Q: A tryptophan on one of the target's strands is the landmark of this site. The target is a bacterial DUF3788 domain-containing protein, and the binder is a 77-residue helical minibinder.

Target: MTTENPERLIDKTETPTPERIEKHVGKRNYALWRALEEEIARRYPGVFEPDWLYGGKKHGWSLRYKKNRSFCTLIPEKNRFALCIVFGVEEQAKVETIKEELQPIVREQYDAAAVYHDGKWLLLGVSNKADLKDVLALLAIKRSPKIIK

Starting binder: SIEELFEELSDAIFDEEEFKKLLSELEKEIGSSDFSPEERRRLRKKADALLQMYIEFYDDDEELSRMISRIMRILRQ

The predicted pose of the binder on its target:
Amino acid sequence: MTTENPERLIDKTETPTPERIEKHVGKRNYALWRALEEEIARRYPGVFEPDWLYGGKKHGWSLRYKKNRSFCTLIPEKNRFALCIVFGVEEQAKVETIKEELQPIVREQYDAAAVYHDGKWLLLGVSNKADLKDVLALLAIKRSPKIIK
Amino acid sequence: SIEELFEELSDAIFDEEEFKKLLSELEKEIGSSDFSPEERRRLRKKADALLQMYIEFYDDDEELSRMISRIMRILRQ
């Protein structure tokens, strides 16, 4: 395995700006980031007010979508970004019903994801439209979209 | 409630300031409450899981480590 570890944005003194995010994740990956935000807003209008969180020097800055409980968290990393989704026990059962439709690599990451007190913590990298499709399907397990197209 | 605080702590894991705040609130609530032996055992299990999350997500922060240790000590009484 190779040469680069992803680097998080860890400078606590400044909340990430769009320019900092784009520079850090890369132009192509930032387009995917924006597409994900737009799809969430389209599918869940008026539901979430995303909030930037600072998780210390190990995890750095992340963007959390939350209503009452966490929906998902977007994490800028060097030349990519990741999405964290936490699945409770009943949600895990629902994921099993769609697993065959997910890319094999996403299924493997889901199966290997750590389980804590509050659920299974999935951390997915997003680097193409197929990843985005799988992410949106997994998010629909957590909350049914209002607009289906 | 103490159950709600445990859930809020998990939800705040990526928010260092909120996590510290909630942990302080948890210690206060546990320290001012009486528990049956069964409830103490259940809460110790939850606190141990919280310790595992802390190890995964934070630098060795002495303040956070001390807070978790105090909670565990109260629950072991």

How do they meet?

A: That tryptophan is the target's W121, and binder residues I13, F14, M53 and F57 lie against it. Nearby, the target presents strand residues Y54, R64 and K66, a loop from G55 to H59, and another from Y116 to D118. Every structure and every shift in binding here is computed, not measured. Each trial changes the binder and is compared with the reference, the best design so far.

Q: What happens to affinity when D11E and A12E are introduced?

A: Predicted affinity falls, and the starting design remains the reference. In helix 1, D11 forms salt bridges with the target's R64 and K66, while A12 has no steady contact. The variant cannot be placed with confidence. Glutamate keeps the charge but reaches farther, which may spoil the fit, though A12E could also be responsible.

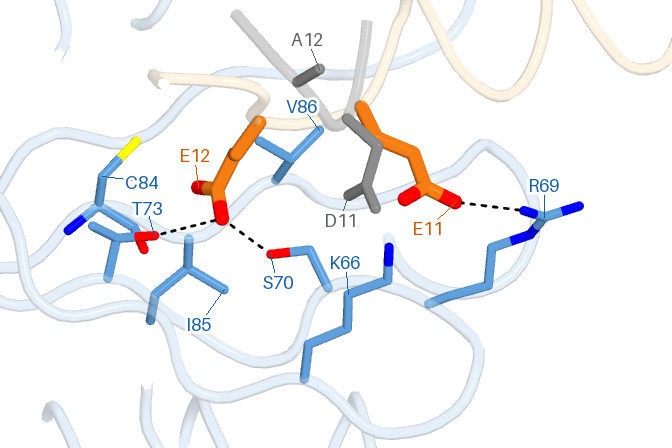
D11E and A12E near target K66, R69 and S70, with old side chains gray, new ones orange and target residues blue. Throughout, dashed lines are the polar contacts of just the one model drawn; the text counts only contacts that most of the models share.

Q: Before I order D15L with E16H, do they hurt binding?

A: Yes, predicted binding suffers badly. Loop residue D15 only grazes the target's L53, Y54 and G55. E16, in helix 2, makes a backbone hydrogen bond with Y54 and rests on G55 and G56. No reliable pose emerges for the variant. Removing acidic residues beside a lysine-rich site may contribute.

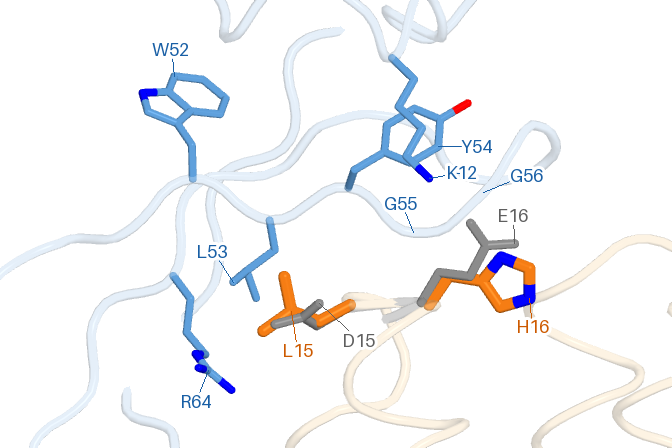
D15L and E16H, overlaid on the earlier design's pose, near target L53, Y54, G55 and G56.

Q: Is A49S with D59E worth synthesizing for tighter binding?

A: Very likely: predicted binding improves greatly, and this becomes the reference. A49, in helix 3, has no steady contact, whereas serine's small hydroxyl group suits the target's H117, and S49 hydrogen-bonds to its side chain and backbone. In the binder's loop, D59 lies against target K58, while E59 only brushes K57 and K58. Binder Q52 also settles onto Y116, and I55 gains a backbone hydrogen bond to K58. The serine is the more obvious explanation, but it is not tested alone.

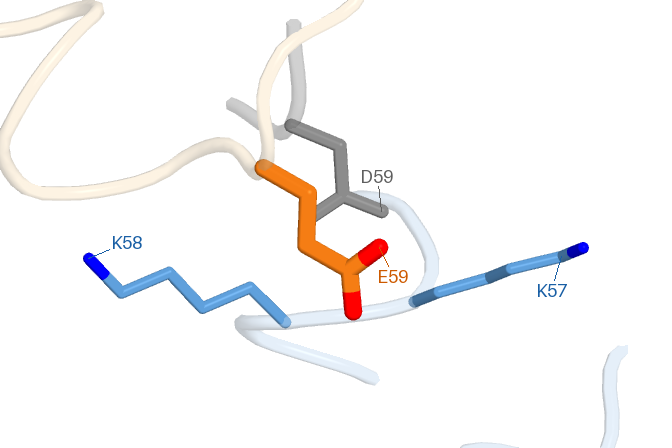
D59E beside target K57 and K58.

Q: What do F14Q and E16Y do to affinity?

A: It is predicted to fall. The F14 ring reaches from a binder loop to the target's H59, T73, C84 and W121, and its backbone bonds with G55. Glutamine hydrogen-bonds to T73 and still meets W121, but loses the rest, probably because it fills this space poorly. Y16 keeps the backbone bond with Y54. Binder F6 and S49 also lose hydrogen bonds to H117.

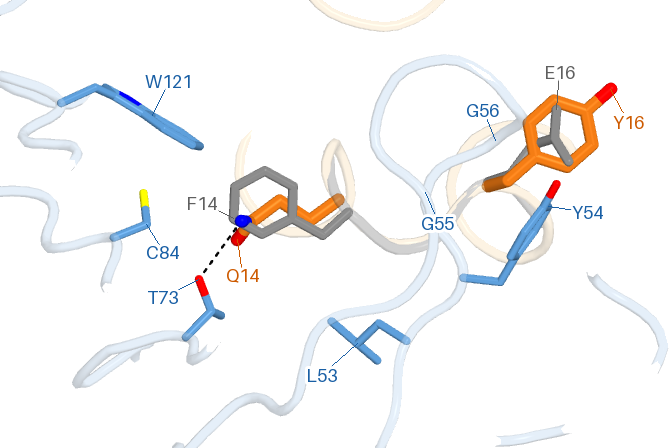
F14Q and E16Y among target Y54, G55, T73, C84 and W121.

Q: Would F6Y with Q52N hurt binding?

A: Yes, the predicted loss is large. F6, in helix 1, has a backbone hydrogen bond to the target's H117, which Y6 hardly reaches. Q52, in helix 3, rests on Y116, and the shorter asparagine only skims it. Both changes look conservative, yet together they appear to loosen the hold on this loop.

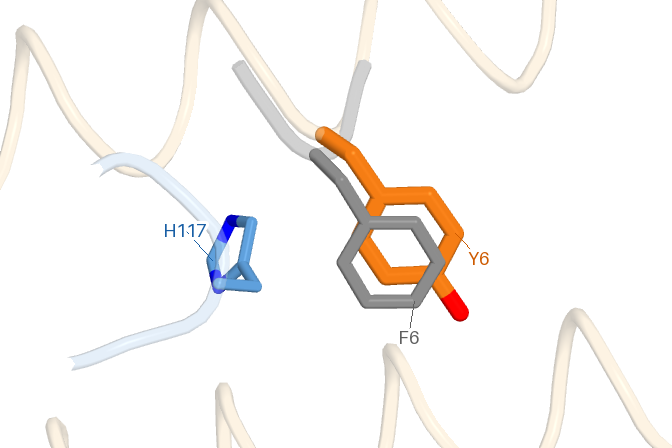
F6Y beside target H117.

Q: Is F14S with M53Y worth making?

A: No, it is expected to bind far worse. F14 and M53, the latter in helix 3, both lie on the target's W121, and M53 also meets Y116. The variant has no trustworthy pose. Serine would plausibly leave a cavity, while rigid tyrosine may not fit where flexible methionine does.

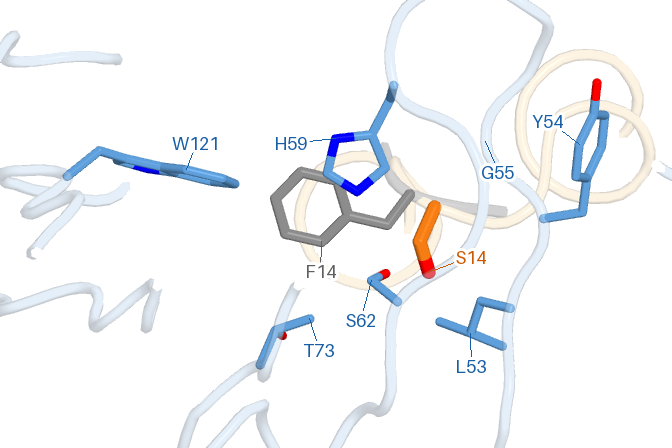
F14S, overlaid on the earlier design's pose, near target H59, T73 and W121.

Q: How does affinity respond to F6Q and M53A?

A: Predicted affinity drops sharply, again without a dependable pose. Alanine is too short to reproduce methionine's contact with the target's Y116 and W121. Glutamine replaces a large hydrophobic residue whose backbone bonds to H117. Either could explain the loss.

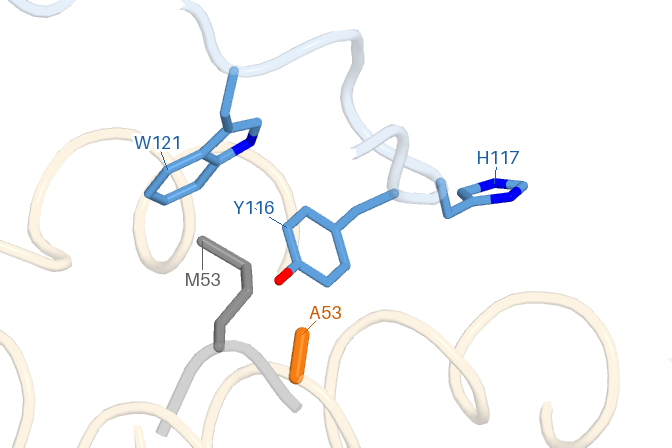
M53A near target Y116, H117 and W121.

Q: Before Q52K and Y58M go on the order sheet, do they cost any binding?

A: No, they are predicted to help, and both join the reference. K52 lies on the target's Y116 as glutamine does, and lysine's long carbon chain suits an aromatic face. Loop residue M58, like the tyrosine it replaces, only grazes G55 and K58. The new contacts are elsewhere: binder D11 and E16 form salt bridges with R64 and K12 respectively, and L50 meets H117. This suggests a subtle reseating of the binder.

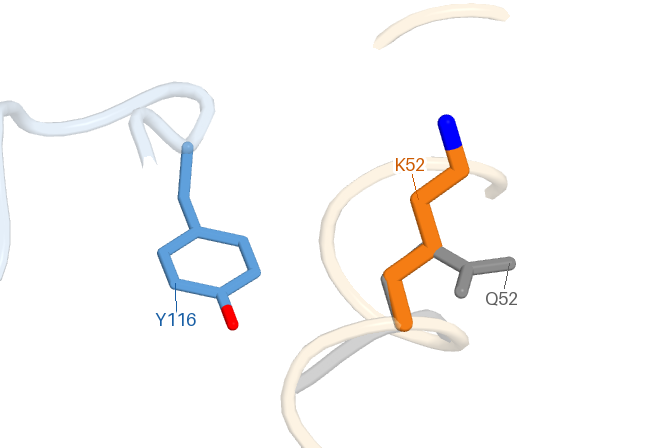
Q52K beside target Y116.

Q: Does M53Y with E56W merit synthesis?

A: No, predicted binding is much weaker. In helix 3, M53 sits against the target's Y116 and W121, and E56 has a backbone hydrogen bond to K58. The variant's position is uncertain. Bulky rings may crowd this face, and tryptophan also removes a negative charge near target lysines.

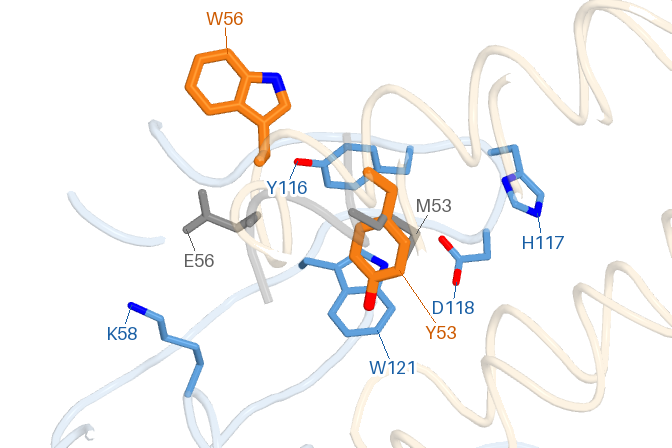
M53Y and E56W near target K58, Y116 and W121.

Q: What happens to affinity with E7R and E17R?

A: It holds about steady in the prediction, so the reference stays. E7, in helix 1, only brushes the target's H117 and D118, while R7 lies against R69 despite their like charges. In helix 2, R17 gives up E17's salt bridge with K12. Binder D11 loses its bridges to R64 and K66, and S10 gains a hydrogen bond to H117. The contacts don't explain why so little is lost, although exposed salt bridges often contribute little.

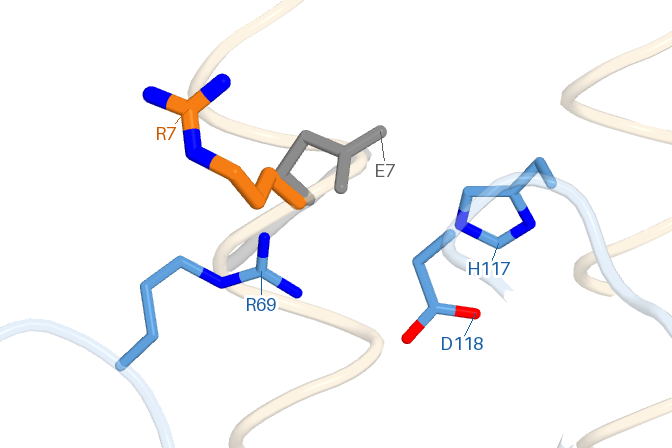
E7R near target R69, H117 and D118.

Q: Do S10A and D60P hurt binding?

A: No, predicted binding improves, and both are carried forward. In helix 1, S10 hydrogen-bonds to the target's D118, while A10 simply rests against it, now joined by binder E7. Loop residue D60 bonds to the backbone of K57 and K58, whereas P60 has no steady contact. Since hydrogen bonds are lost, the gain may come from the binder's own shape: alanine favors a helix, and proline stiffens a loop.

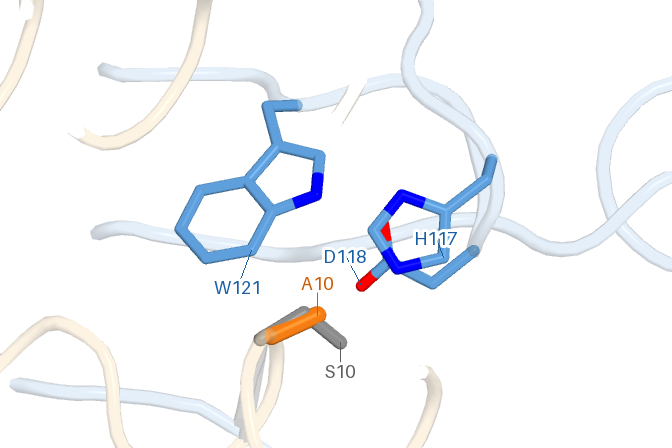
S10A near target H117, D118 and W121.

Q: Should I synthesize M53A with E62P for tighter binding?

A: No, it is predicted to bind much worse. A53 still touches the target's Y116 but no longer reaches W121. Position 62, in helix 4, has no steady contact as either residue. Binder D11 trades its R64 salt bridge for one with R69, and S49 loses a hydrogen bond to H117. Lost contact with the tryptophan is a likely cause, though proline could also disturb the helix.

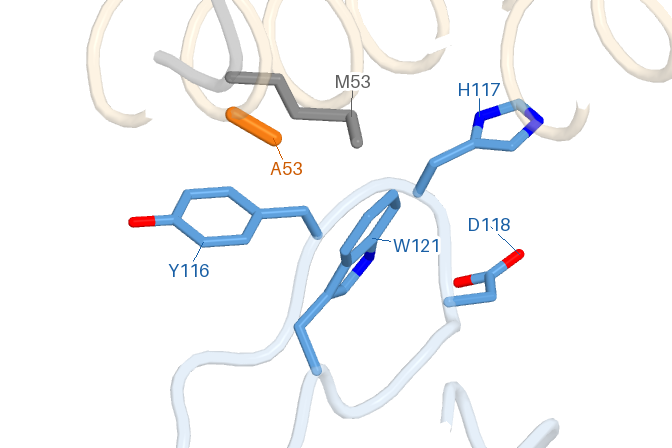
M53A among target Y116, H117, D118 and W121.

Q: Where does affinity go with A10G and I55E?

A: Down, according to the prediction. A10 rests on the target's D118, which glycine hardly touches, and glycine also tends to destabilize helices. In helix 3, E55 lacks the backbone hydrogen bond that I55 makes to K58, so an acid near this lysine brings no evident benefit. Binder D11 also loses its links to R64, K66 and the S70 backbone.

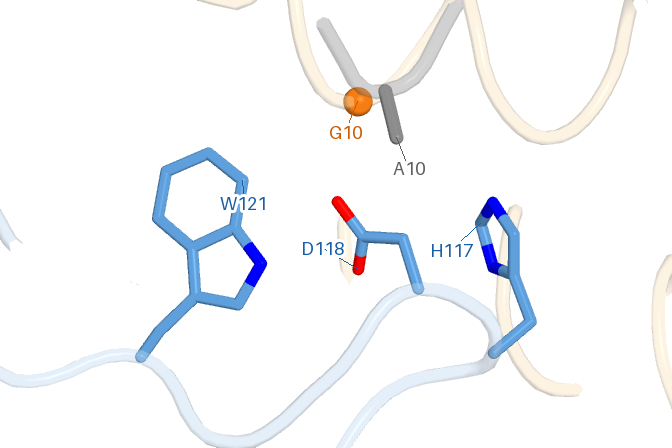
A10G near target H117, D118 and W121.

Q: Before I order E16P with M53A, does binding suffer?

A: Yes, heavily in the model. Proline has no backbone NH to donate, and P16 loses E16's hydrogen bond with the target's Y54, keeping only contact with G55. A53 again falls short of W121. Binder F6 loses its bond to H117, and E7 and A10 leave D118, suggesting that helix 1 shifts too.

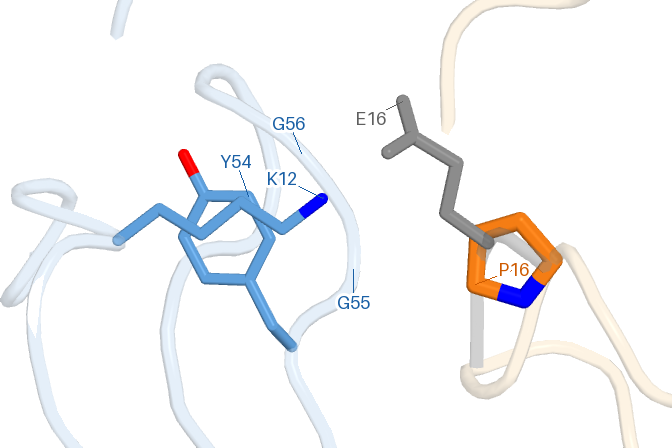
E16P beside target Y54, G55 and G56.

Q: Is F14L with M53A worth making?

A: No, a large loss is predicted. Leucine keeps F14's contacts with the target's H59 and T73, but loses C84, W121 and the backbone bond with G55. With A53 touching only Y116, neither position covers the tryptophan. Being hydrophobic may not be enough here without the size to reach it.

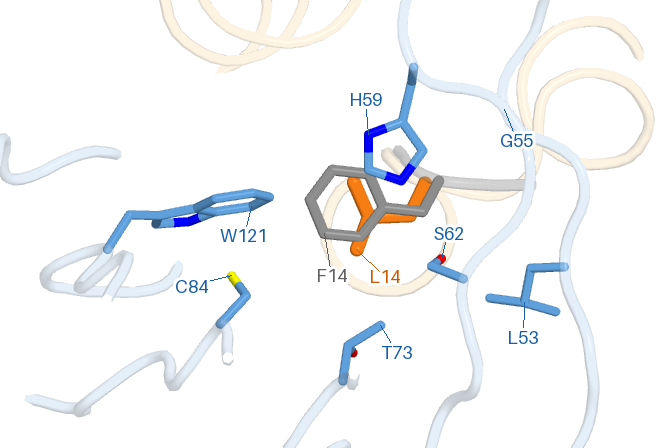
F14L among target G55, H59, T73, C84 and W121.

Q: What do E56D and E59K do to affinity?

A: Predicted affinity falls steeply. D56 hydrogen-bonds to the target's Y116 in place of E56's backbone bond to K58. E59, which in this reference bonds to the backbone of K57, becomes a lysine lying against K58. Binder I55 loses its bond to K58, and E7 leaves R69 and D118. Positive charge beside these target lysines may be unfavorable, though the shorter side chain at 56 could matter as well.

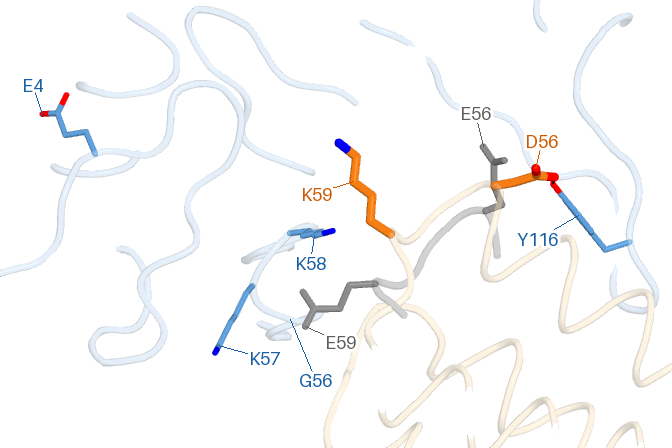
E56D and E59K near target K57, K58 and Y116.

Q: Which design comes out best?

A: The one carrying S10A, A49S, Q52K, Y58M, D59E and D60P. It is predicted to bind far better than the starting design, with a confidently modelled interface.

Final binder: SIEELFEELADAIFDEEEFKKLLSELEKEIGSSDFSPEERRRLRKKADSLLKMYIEFMEPDEELSRMISRIMRILRQ

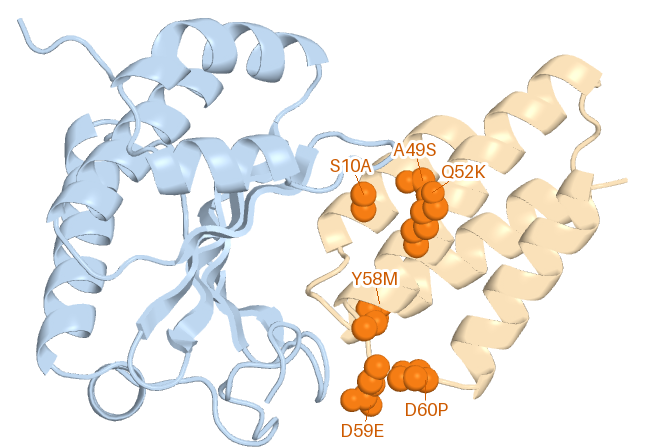
The final complex, with the target pale blue, the binder pale orange and side chains that differ from the start as orange spheres.

Q: What does this target want from a binder?

A: The predictions favor a hydrophobic cluster on its W121, made of binder I13, F14, M53 and F57. Phenylalanine at 14 and methionine at 53 look especially important: every variant replacing either fares worse, although changes always come in pairs, so individual credit is inferred.

Along the target's Y116 to D118 loop, they favor F6, alanine at 10, a small hydrogen-bonding serine at 49 and a long side chain such as lysine at 52. Backbone hydrogen bonds from binder F14, E16, I55 and E56 hold the target's Y54 to K58 stretch, with proline accepted in the binder's loop at 60. Acidic D11 and E59 complement the basic surroundings, while the charges at 7 and 17 seem more negotiable.

The predictions argue against smaller or polar residues at 14, alanine or tyrosine at 53, glycine at 10, proline at 16 and lysine at 59.